The target is a tyrosine specific protein phosphatases domain-containing protein from the Terrabacteria group.

Target sequence: MAAHGCAIANSYWVLPGRFLAGRYPCSVDEDEACGRLRWLLEQGIDFLIDLTEAGEAGLVPYTALLSKEAAGVRREVSHTRLSIPDMCTPSPRQMRRILDKLDEALQLGRTVYLHCYGGIGRTGTVVGCYLVRHGMSGPQAIAQIAQWRSLTPDGWKPSPETRPQTDLVLRWAQLD

Starting nanobody sequence, numbered sequentially along the chain: EVQLVESGGGLVQAGGSLRLSCVASGITISNRLLAWYRQPPGNERDWVATIDDDDPVYADSVKGRFTVSRDNAKNTLYLQMNSLEPEDTATYYCWDFREQIWGQGTLVTVSS

Folding the sequences together gives this model.
């Protein structure tokens, strides 16, 4: 019996078919975690940028499960941790490093999933700065994220989540 | 202290219009990133529109019917709502991204 993936709620395409952003893809329920990871593979995801810290909030690592699911469908996937402490803002140097890694992966033809824990604060900060690097103003980037997230269950929460995170996006054109 | 105070809500029949106001104090709204959100009865808040001085953006559900504007002299953000539908019934909030604050909200009820 072929197992089908379950879409990750609170995910949104930044670049359709190329760059997906969202929440932590795994949960304590192993069947749910496998379904979410399988869904990511079905979307073509082969490169994950993980903004969480190792062991954050007791999160169960998903890399072994991801590798198993990928092998089952003969896919290669990569996982890179570029952690930002929860509710915190990366330095400009750290953000440039994350954006450079993201740009490099996309340029090499990878399909990227970028996530933190909830997909709102840290993820929104990186997506916002990405959009600014690629030509939007900070306000335009934040408005675009709100528009994409308006279709998600947690879209009622503004993104990014904190004042310093929002300020980084708003000022990114000067800091990049 | 930064405050946002919404007003202008009320009962209106479908097809009607209302203009909401969000008066700011403690900040100057010019060149400020602000948004309107709404919370339908029994549901979570939904994004309605975001504006800076350069580029307003609207949710698809209100595009063409709602217009955001500001009056810098009155330090006030407006939401002009036209062609109202019962689905627009909600408490409407303004939001300041920089200060991370909400107003108290103003209720709009659209009857069929």
């Amino acid at each position: 019996m072929a197992a089908h993936g379950c879409a990750i709620a609170n995910s949104y395409w930044v670049l359709p078919g190329r760059f997906l952003a969202g929440r932590y893809p795994c949960s304590v329920d192993e069947d749910e975690a496998c379904g979410r990871l399988r869904w990511l593979l079905e979307q073509g995801i082969d490169f994950l940028i993980d903004l969480t810290e190792a062991g954050e909030a007791g999160l169960v690592p998903y890399t072994a499960l991801l590798s198993k699911e990928a092998a089952g469908v003969r896919r290669e996937v990569s996982h890179t941790r570029l952690s930002i402490p929860d509710m915190c803002t990366p330095s400009p140097r750290q953000m440039r490093r994350i954006l450079d890694k993201l740009d490099e992966a996309l340029q090499l033809g990878r399909t990227v999933y970028l996530h933190c824990y909830g997909g709102i604060g840290r993820t929104g900060t990186v997506v916002g700065c990405y959009l600014v690097r690629h030509g939007m103003s900070g306000p335009q980037a934040i408005a675009q994220i709100a528009q994409w997230r308006s279709l998600t269950p947690d879209g009622w929460k503004p993104s990014p989540e904190t004042r310093p995170q929002t300020d980084l996006v708003l000022r990114w054109a000067q800091l990049d | 202290e930064v405050q946002l105070v919404e007003s202008g809500g009320g009962l209106v029949q479908a097809g009607g219009s209302l203009r909401l106001s969000c008066v700011a104090s403690g900040i100057t709204i010019s060149n400020r990133l602000l948004a309107w959100y709404r919370q339908p009865p029994g549901n979570e808040r939904d994004w309605v529109a975001t504006i800076d001085d350069d580029d307003p953006v609207y949710a698809d559900s209100v595009k063409g019917r709602f217009t955001v504007s500001r009056d810098n002299a009155k330090n006030t953000l407006y939401l002009q709502m036209n062609s109202l539908e019962p689905e627009d019934t909600a408490t409407y909030y303004c939001w300041d991204f920089r200060e991370q604050i909400w107003g108290q909200g103003t209720l709009v009820t659209v009857s069929s």

Every structure and every effect on binding described here comes from computation, not from an experiment.

Q: Real talk, is D52Y good or bad news for binding?

A: Good news: predicted binding rises. The starting nanobody has no reliable placement on the target, but with Tyr52 in CDR2 it settles into one, the new ring resting on the target's Pro139. An aromatic face probably suits proline's nonpolar ring better than a charged aspartate does. This design becomes the parent sequence.

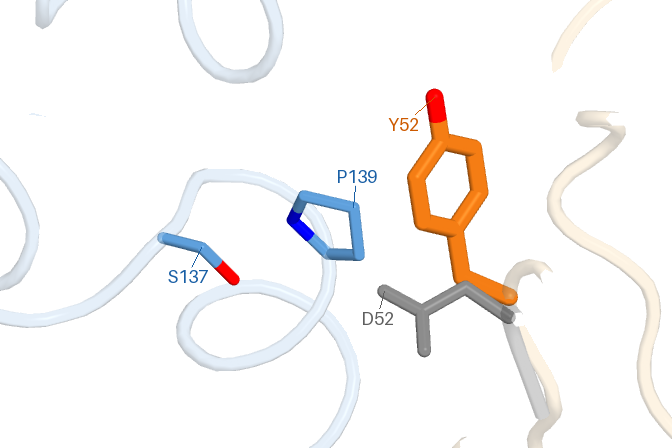
D52Y near the target's Ser137 and Pro139, with the old side chain in gray, the new one in orange and target residues in blue. Here and below, any dashes link polar atoms that lie close in one sampled model; the text goes by what most predictions agree on, which may be fewer bonds.

Q: Tighter or looser binding after L33I?

A: Looser, by prediction. Leu33 in CDR1 lies against the target's Pro139 and Ile142, and with isoleucine the binder's placement becomes uncertain. Both side chains are hydrophobic, so shape is the likely issue: isoleucine branches closer to the backbone. Leu33 stays.

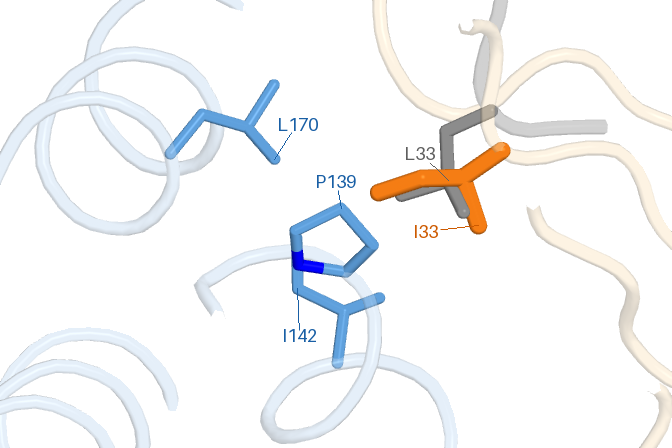
L33I with the target's Pro139, Ile142 and Leu170.

Q: Could you tell me whether the design with R98F and Q100R binds more tightly or more loosely than the parent sequence?

A: It is predicted to bind far more loosely. In CDR3, Arg98 makes a salt bridge with the target's Asp167 and a backbone hydrogen bond to its Arg163, while the binder's Gln100 leans on target residues Thr162 and Arg163. With both replaced, no dependable complex emerges. This design cannot separate the two effects, and it is dropped.

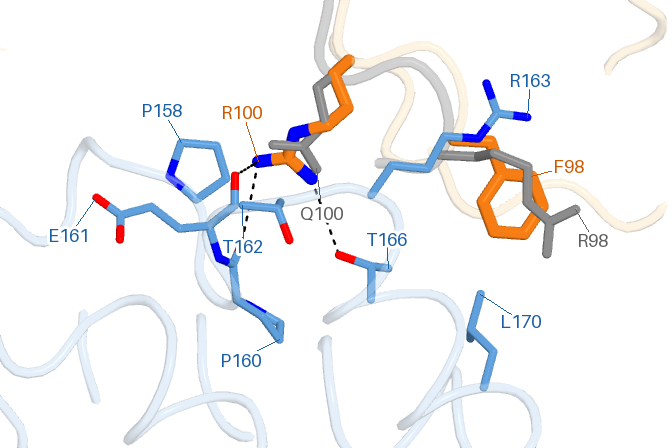
R98F and Q100R among target residues including Glu161, Thr162, Arg163 and Leu170.

Q: R98F alone: keep or toss, binding-wise?

A: Toss; computed binding worsens sharply. Phenylalanine cannot reproduce the salt bridge to the target's Asp167, and the binder again lacks a settled position. This parent sequence may rely on that charge pair as an anchor.

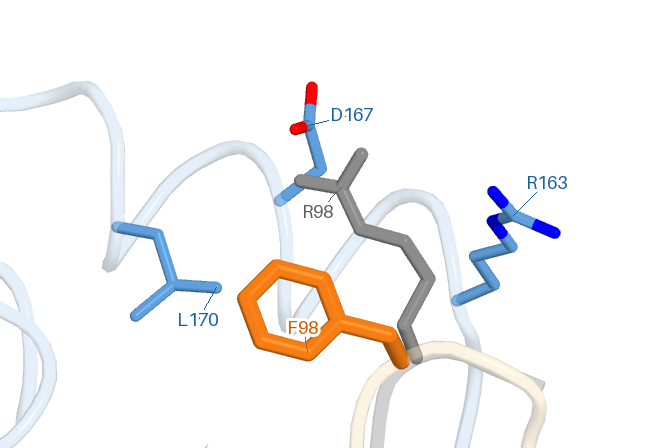
R98F beside the target's Arg163, Asp167 and Leu170.

Q: Frankly, is V57N together with R98F good or bad news for binding?

A: Very good news: predicted binding rises greatly. Phe98 gives up the salt bridge but packs against the target's Arg163 and Leu170. In CDR2, Asn57 touches the target's Ala143, as valine did. Elsewhere, the binder's Trp47 trades target Ser150 for Ala143, and its Asp60 gains packing and a backbone hydrogen bond with target Gln147. Binder residues Leu33 and Thr50 lose their packing on target Pro139 and Ala143, respectively.

Since R98F alone fares badly, V57N makes the difference when Phe98 is present, perhaps by letting the binder sit differently. What V57N would do alone is unknown. Both changes enter the parent sequence.

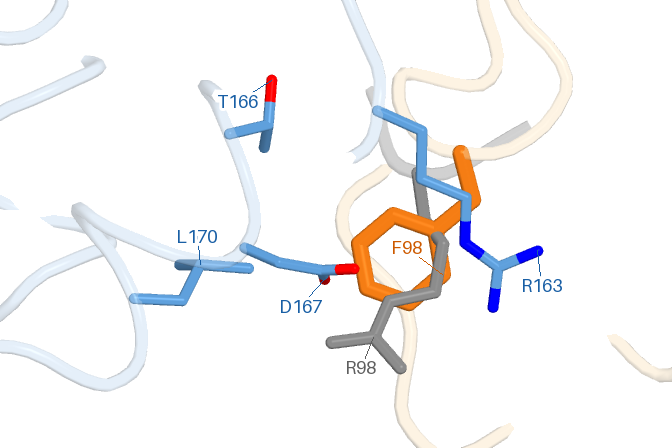
R98F with the target's Arg163, Thr166, Asp167 and Leu170.

Q: Is binding tighter or looser after Q100R?

A: Much looser in the model. Gln100 hydrogen-bonds to the target's backbone at Glu161 and Arg163 and rests on its Thr162. Arginine bonds to the backbone at Pro160 and Glu161 and touches more of that stretch, while the binder's Asp60 stops packing against target Gln147. The longer side chain may disturb a fit that glutamine makes neatly. Gln100 stays.

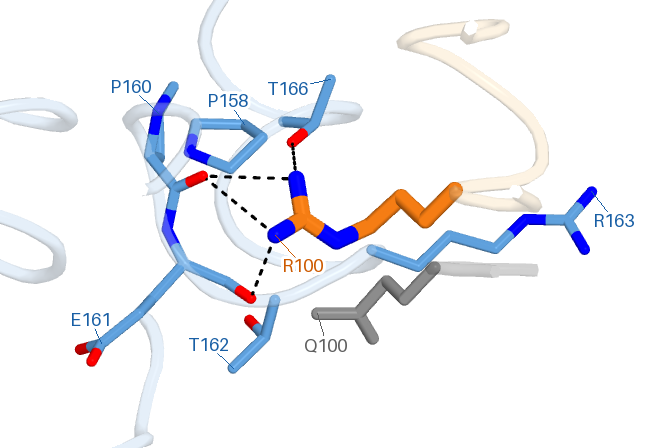
Q100R along the target's Pro160, Glu161, Thr162 and Arg163.

Q: Would you say the N57I design binds more tightly or more loosely than the parent sequence?

A: Far more loosely, the prediction says. Asn57 sits against the target's Gln140 and Ala143, whereas Ile57 leaves the binder without a convincing placement. Isoleucine resembles the earlier valine, which suggests that a nonpolar side chain branched near the backbone works poorly here in combination with Phe98. Asn57 remains.

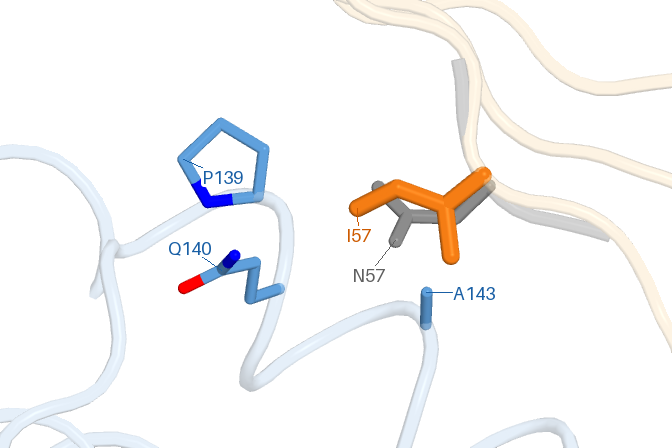
N57I near the target's Pro139, Gln140 and Ala143.

Q: D55E: keep or toss?

A: Keep; modelled binding improves. Asp55 in CDR2 has no lasting contact with the target, but Glu55 hydrogen-bonds to the target's Ser137 and lies against its Pro139. The charge is unchanged, so the benefit probably comes from the reach of one extra methylene group. Glu55 joins the parent sequence.

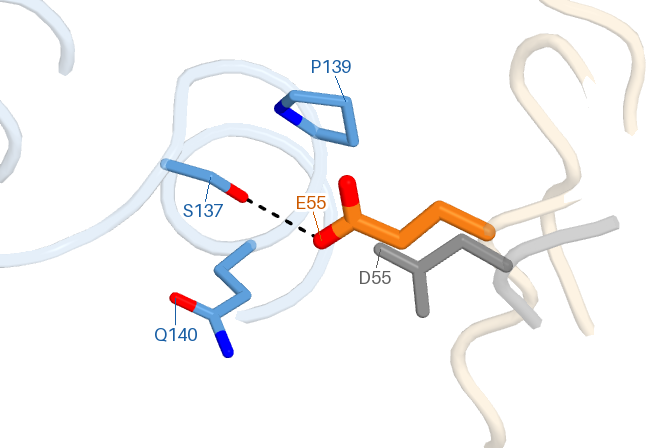
D55E with the target's Ser137, Pro139 and Gln140.

Q: Plainly put, is N57Y good or bad news for binding?

A: Bad news: predicted binding suffers heavily. Tyr57 keeps asparagine's contacts with the target's Gln140 and Ala143 and adds Pro139. However, the binder's Glu55 loses its hold on target Ser137 and Pro139, and its Gln100 loses the hydrogen bond to target Glu161. The large ring seems to crowd out a useful neighbor, and the change is discarded.

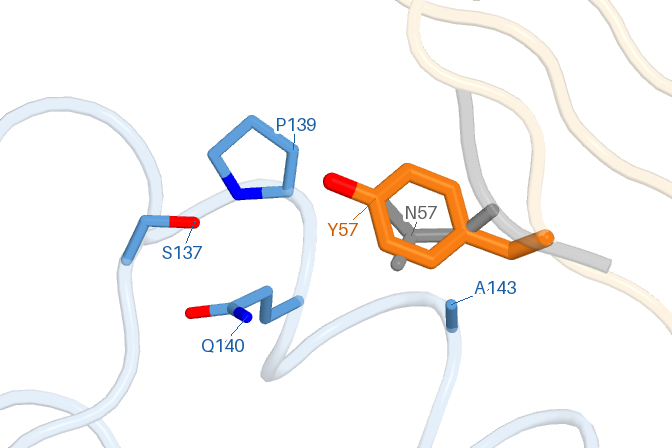
N57Y beside the target's Ser137, Pro139, Gln140 and Ala143.

Q: Tighter or looser after F97L with F98N?

A: Much looser, as computed. Phe97 nestles against the target's Ile142, Pro158 and Thr166, and the binder's Phe98 against target Arg163 and Leu170. Without the two rings, the complex has no trustworthy arrangement. Lost nonpolar surface is a plausible cause, though neither change can be blamed individually. Both phenylalanines stay.

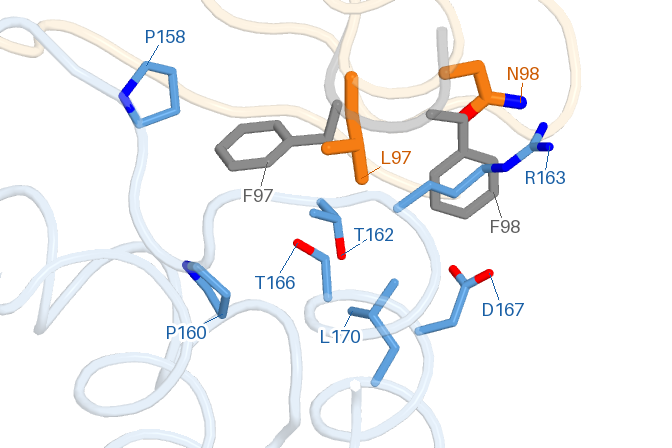
F97L and F98N among target residues including Pro158, Arg163, Thr166 and Leu170.

Q: May I ask whether the E99A design binds more tightly or more loosely than the parent sequence?

A: Neither; it is expected to bind about as well. Glu99 in CDR3 only grazes the target's Arg163, and alanine makes no consistent contact. The binder's Arg32 now comes near the similarly charged target Arg163, with no evident net cost. Glu99 appears to contribute little, but the parent sequence retains it.

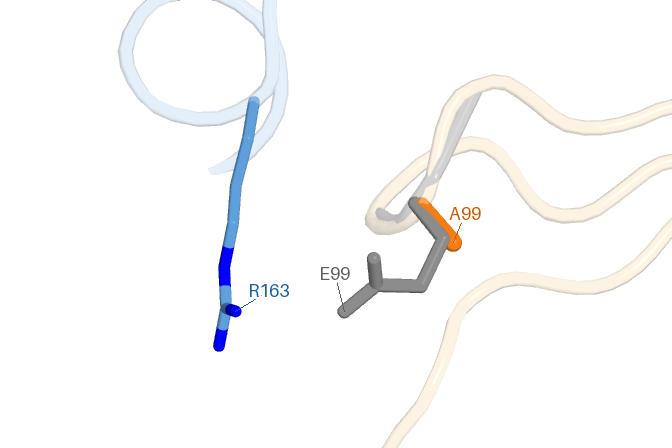
E99A near the target's Arg163.

Q: F98Y: keep or toss, as far as binding goes?

A: Either; predicted binding is essentially unaffected. Tyr98 still lies along the target's Arg163, but exchanges phenylalanine's contact with target Leu170 for packing and a hydrogen bond with target Asp167. The polar gain may offset the nonpolar loss. With no clear advantage to tyrosine, Phe98 carries forward.

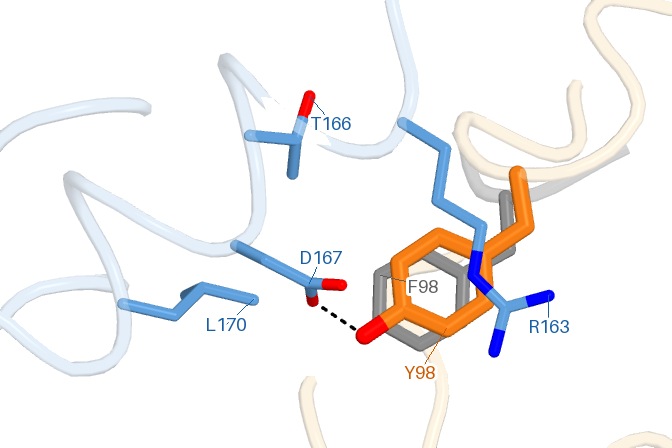
F98Y with the target's Arg163, Thr166, Asp167 and Leu170.

Q: Honestly, is T50Y good or bad news for binding?

A: Bad news: computed binding falls steeply. Thr50 in CDR2 just brushes the target's Ala143, while tyrosine presses on Ile142, Ala143 and Ala146 of that helix. These added contacts do not explain the loss, though the ring may be too bulky for the space. Thr50 stays.

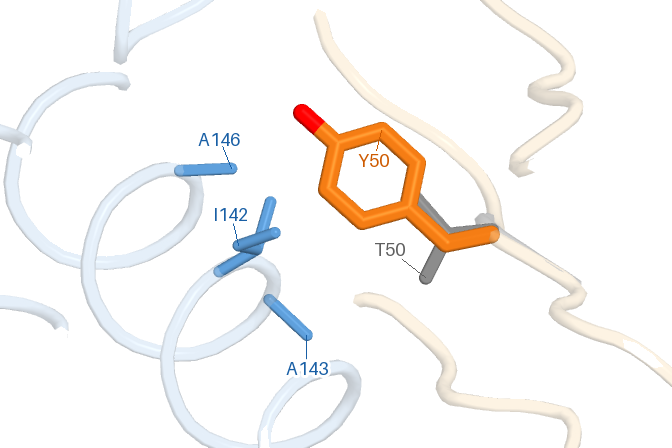
T50Y beside the target's Ile142, Ala143 and Ala146.

Q: Does Y58H make binding tighter or looser?

A: Neither, really, in the prediction. Tyr58 in CDR2 scarcely reaches the target's Gln147, and histidine has no stable target contact. The binder's Asp46 loses its contact with target Ser150 and its Arg32 approaches the positive target Arg163, to little overall effect. Position 58 looks peripheral, and the parent sequence is unchanged.

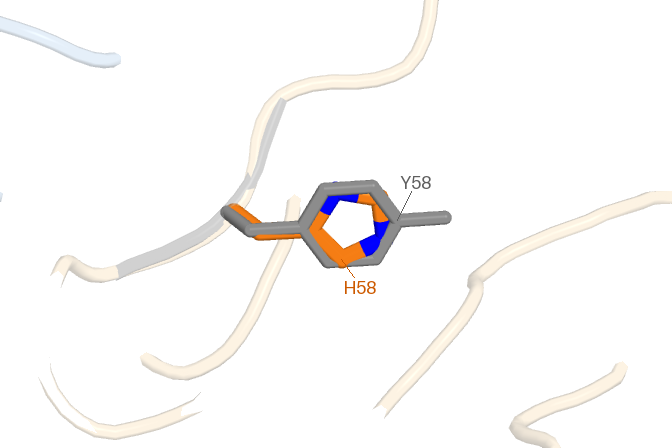
Y58H, with no target residue near enough to be drawn.

Q: Would you tell me whether Y58F with F98L binds more tightly or more loosely than the parent sequence?

A: Far more loosely, by prediction. Phe58 loses tyrosine's faint touch on the target's Gln147. Where the binder's Phe98 packs against target Arg163 and Leu170, leucine only skims those two, along with Thr166 and Asp167. The binder's Tyr52 and Asp46 lose target Leu170 and Ser150, respectively, and its Trp47 slips from target Ala143 back to Ser150. Renewed packing of binder Thr50 on target Ala143 and a salt bridge from binder Glu99 to target Arg163 do not compensate.

Because position 58 tolerates histidine, F98L is the likelier cause, although no design isolates it. Neither change is kept.

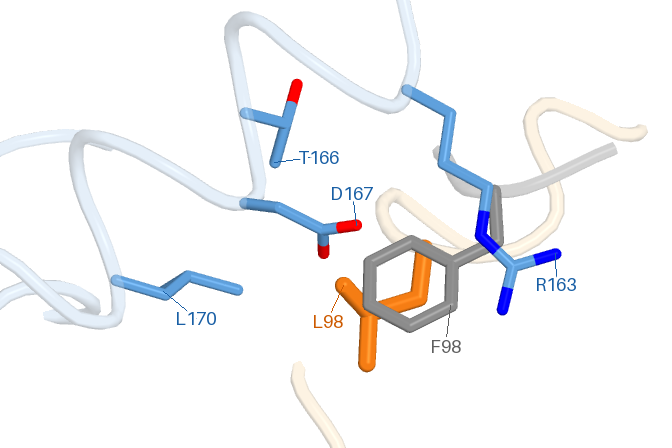
F98L with the target's Arg163, Thr166, Asp167 and Leu170.

The best design overall carries D52Y, D55E, V57N and R98F, and is predicted to bind far better than the starting nanobody, with a well-defined interface.

Final sequence: EVQLVESGGGLVQAGGSLRLSCVASGITISNRLLAWYRQPPGNERDWVATIYDDEPNYADSVKGRFTVSRDNAKNTLYLQMNSLEPEDTATYYCWDFFEQIWGQGTLVTVSS

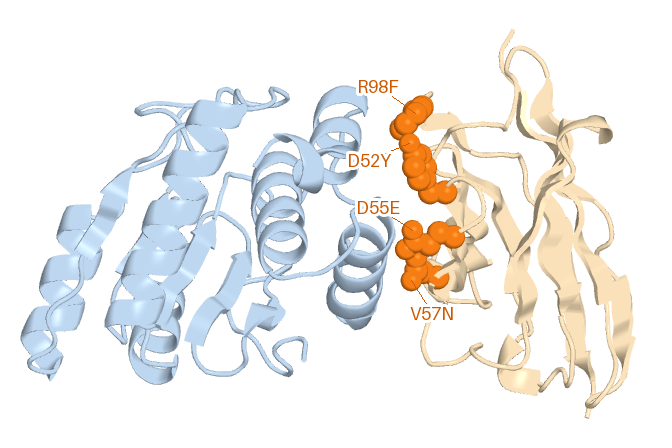
The whole final complex, with the target in pale blue, the binder in pale orange and the side chains that differ from the start as orange spheres.

Q: What does this target want from a binder?

A: The predictions favor aromatic side chains over its nonpolar patches. The binder's Tyr52 covers target Pro139 and Leu170, and its Phe97 covers target Ile142, Pro158 and Thr166. At binder position 98, phenylalanine or tyrosine suits the surface around target Arg163 when the binder also has Asn57. The binder's Tyr37, Trp95 and Trp102 gather on target Pro158, and its Trp47 lies on target Ala143, Ala146 and Gln147, though no change tests these four.

The predictions also favor polar side chains of suitable length: binder Glu55 to reach target Ser137, binder Gln100 to bond with the target backbone at Glu161 and Arg163, and a compact asparagine at 57 against target Gln140 and Ala143. Binder positions 58 and 99 appear more forgiving.

They argue against isoleucine at binder positions 33 or 57, tyrosine at 50 or 57, arginine at 100, and probably the loss of the rings at 97 and 98. A larger side chain can touch more of this target and still weaken predicted binding, and a change that fails alone can belong to a much better combination.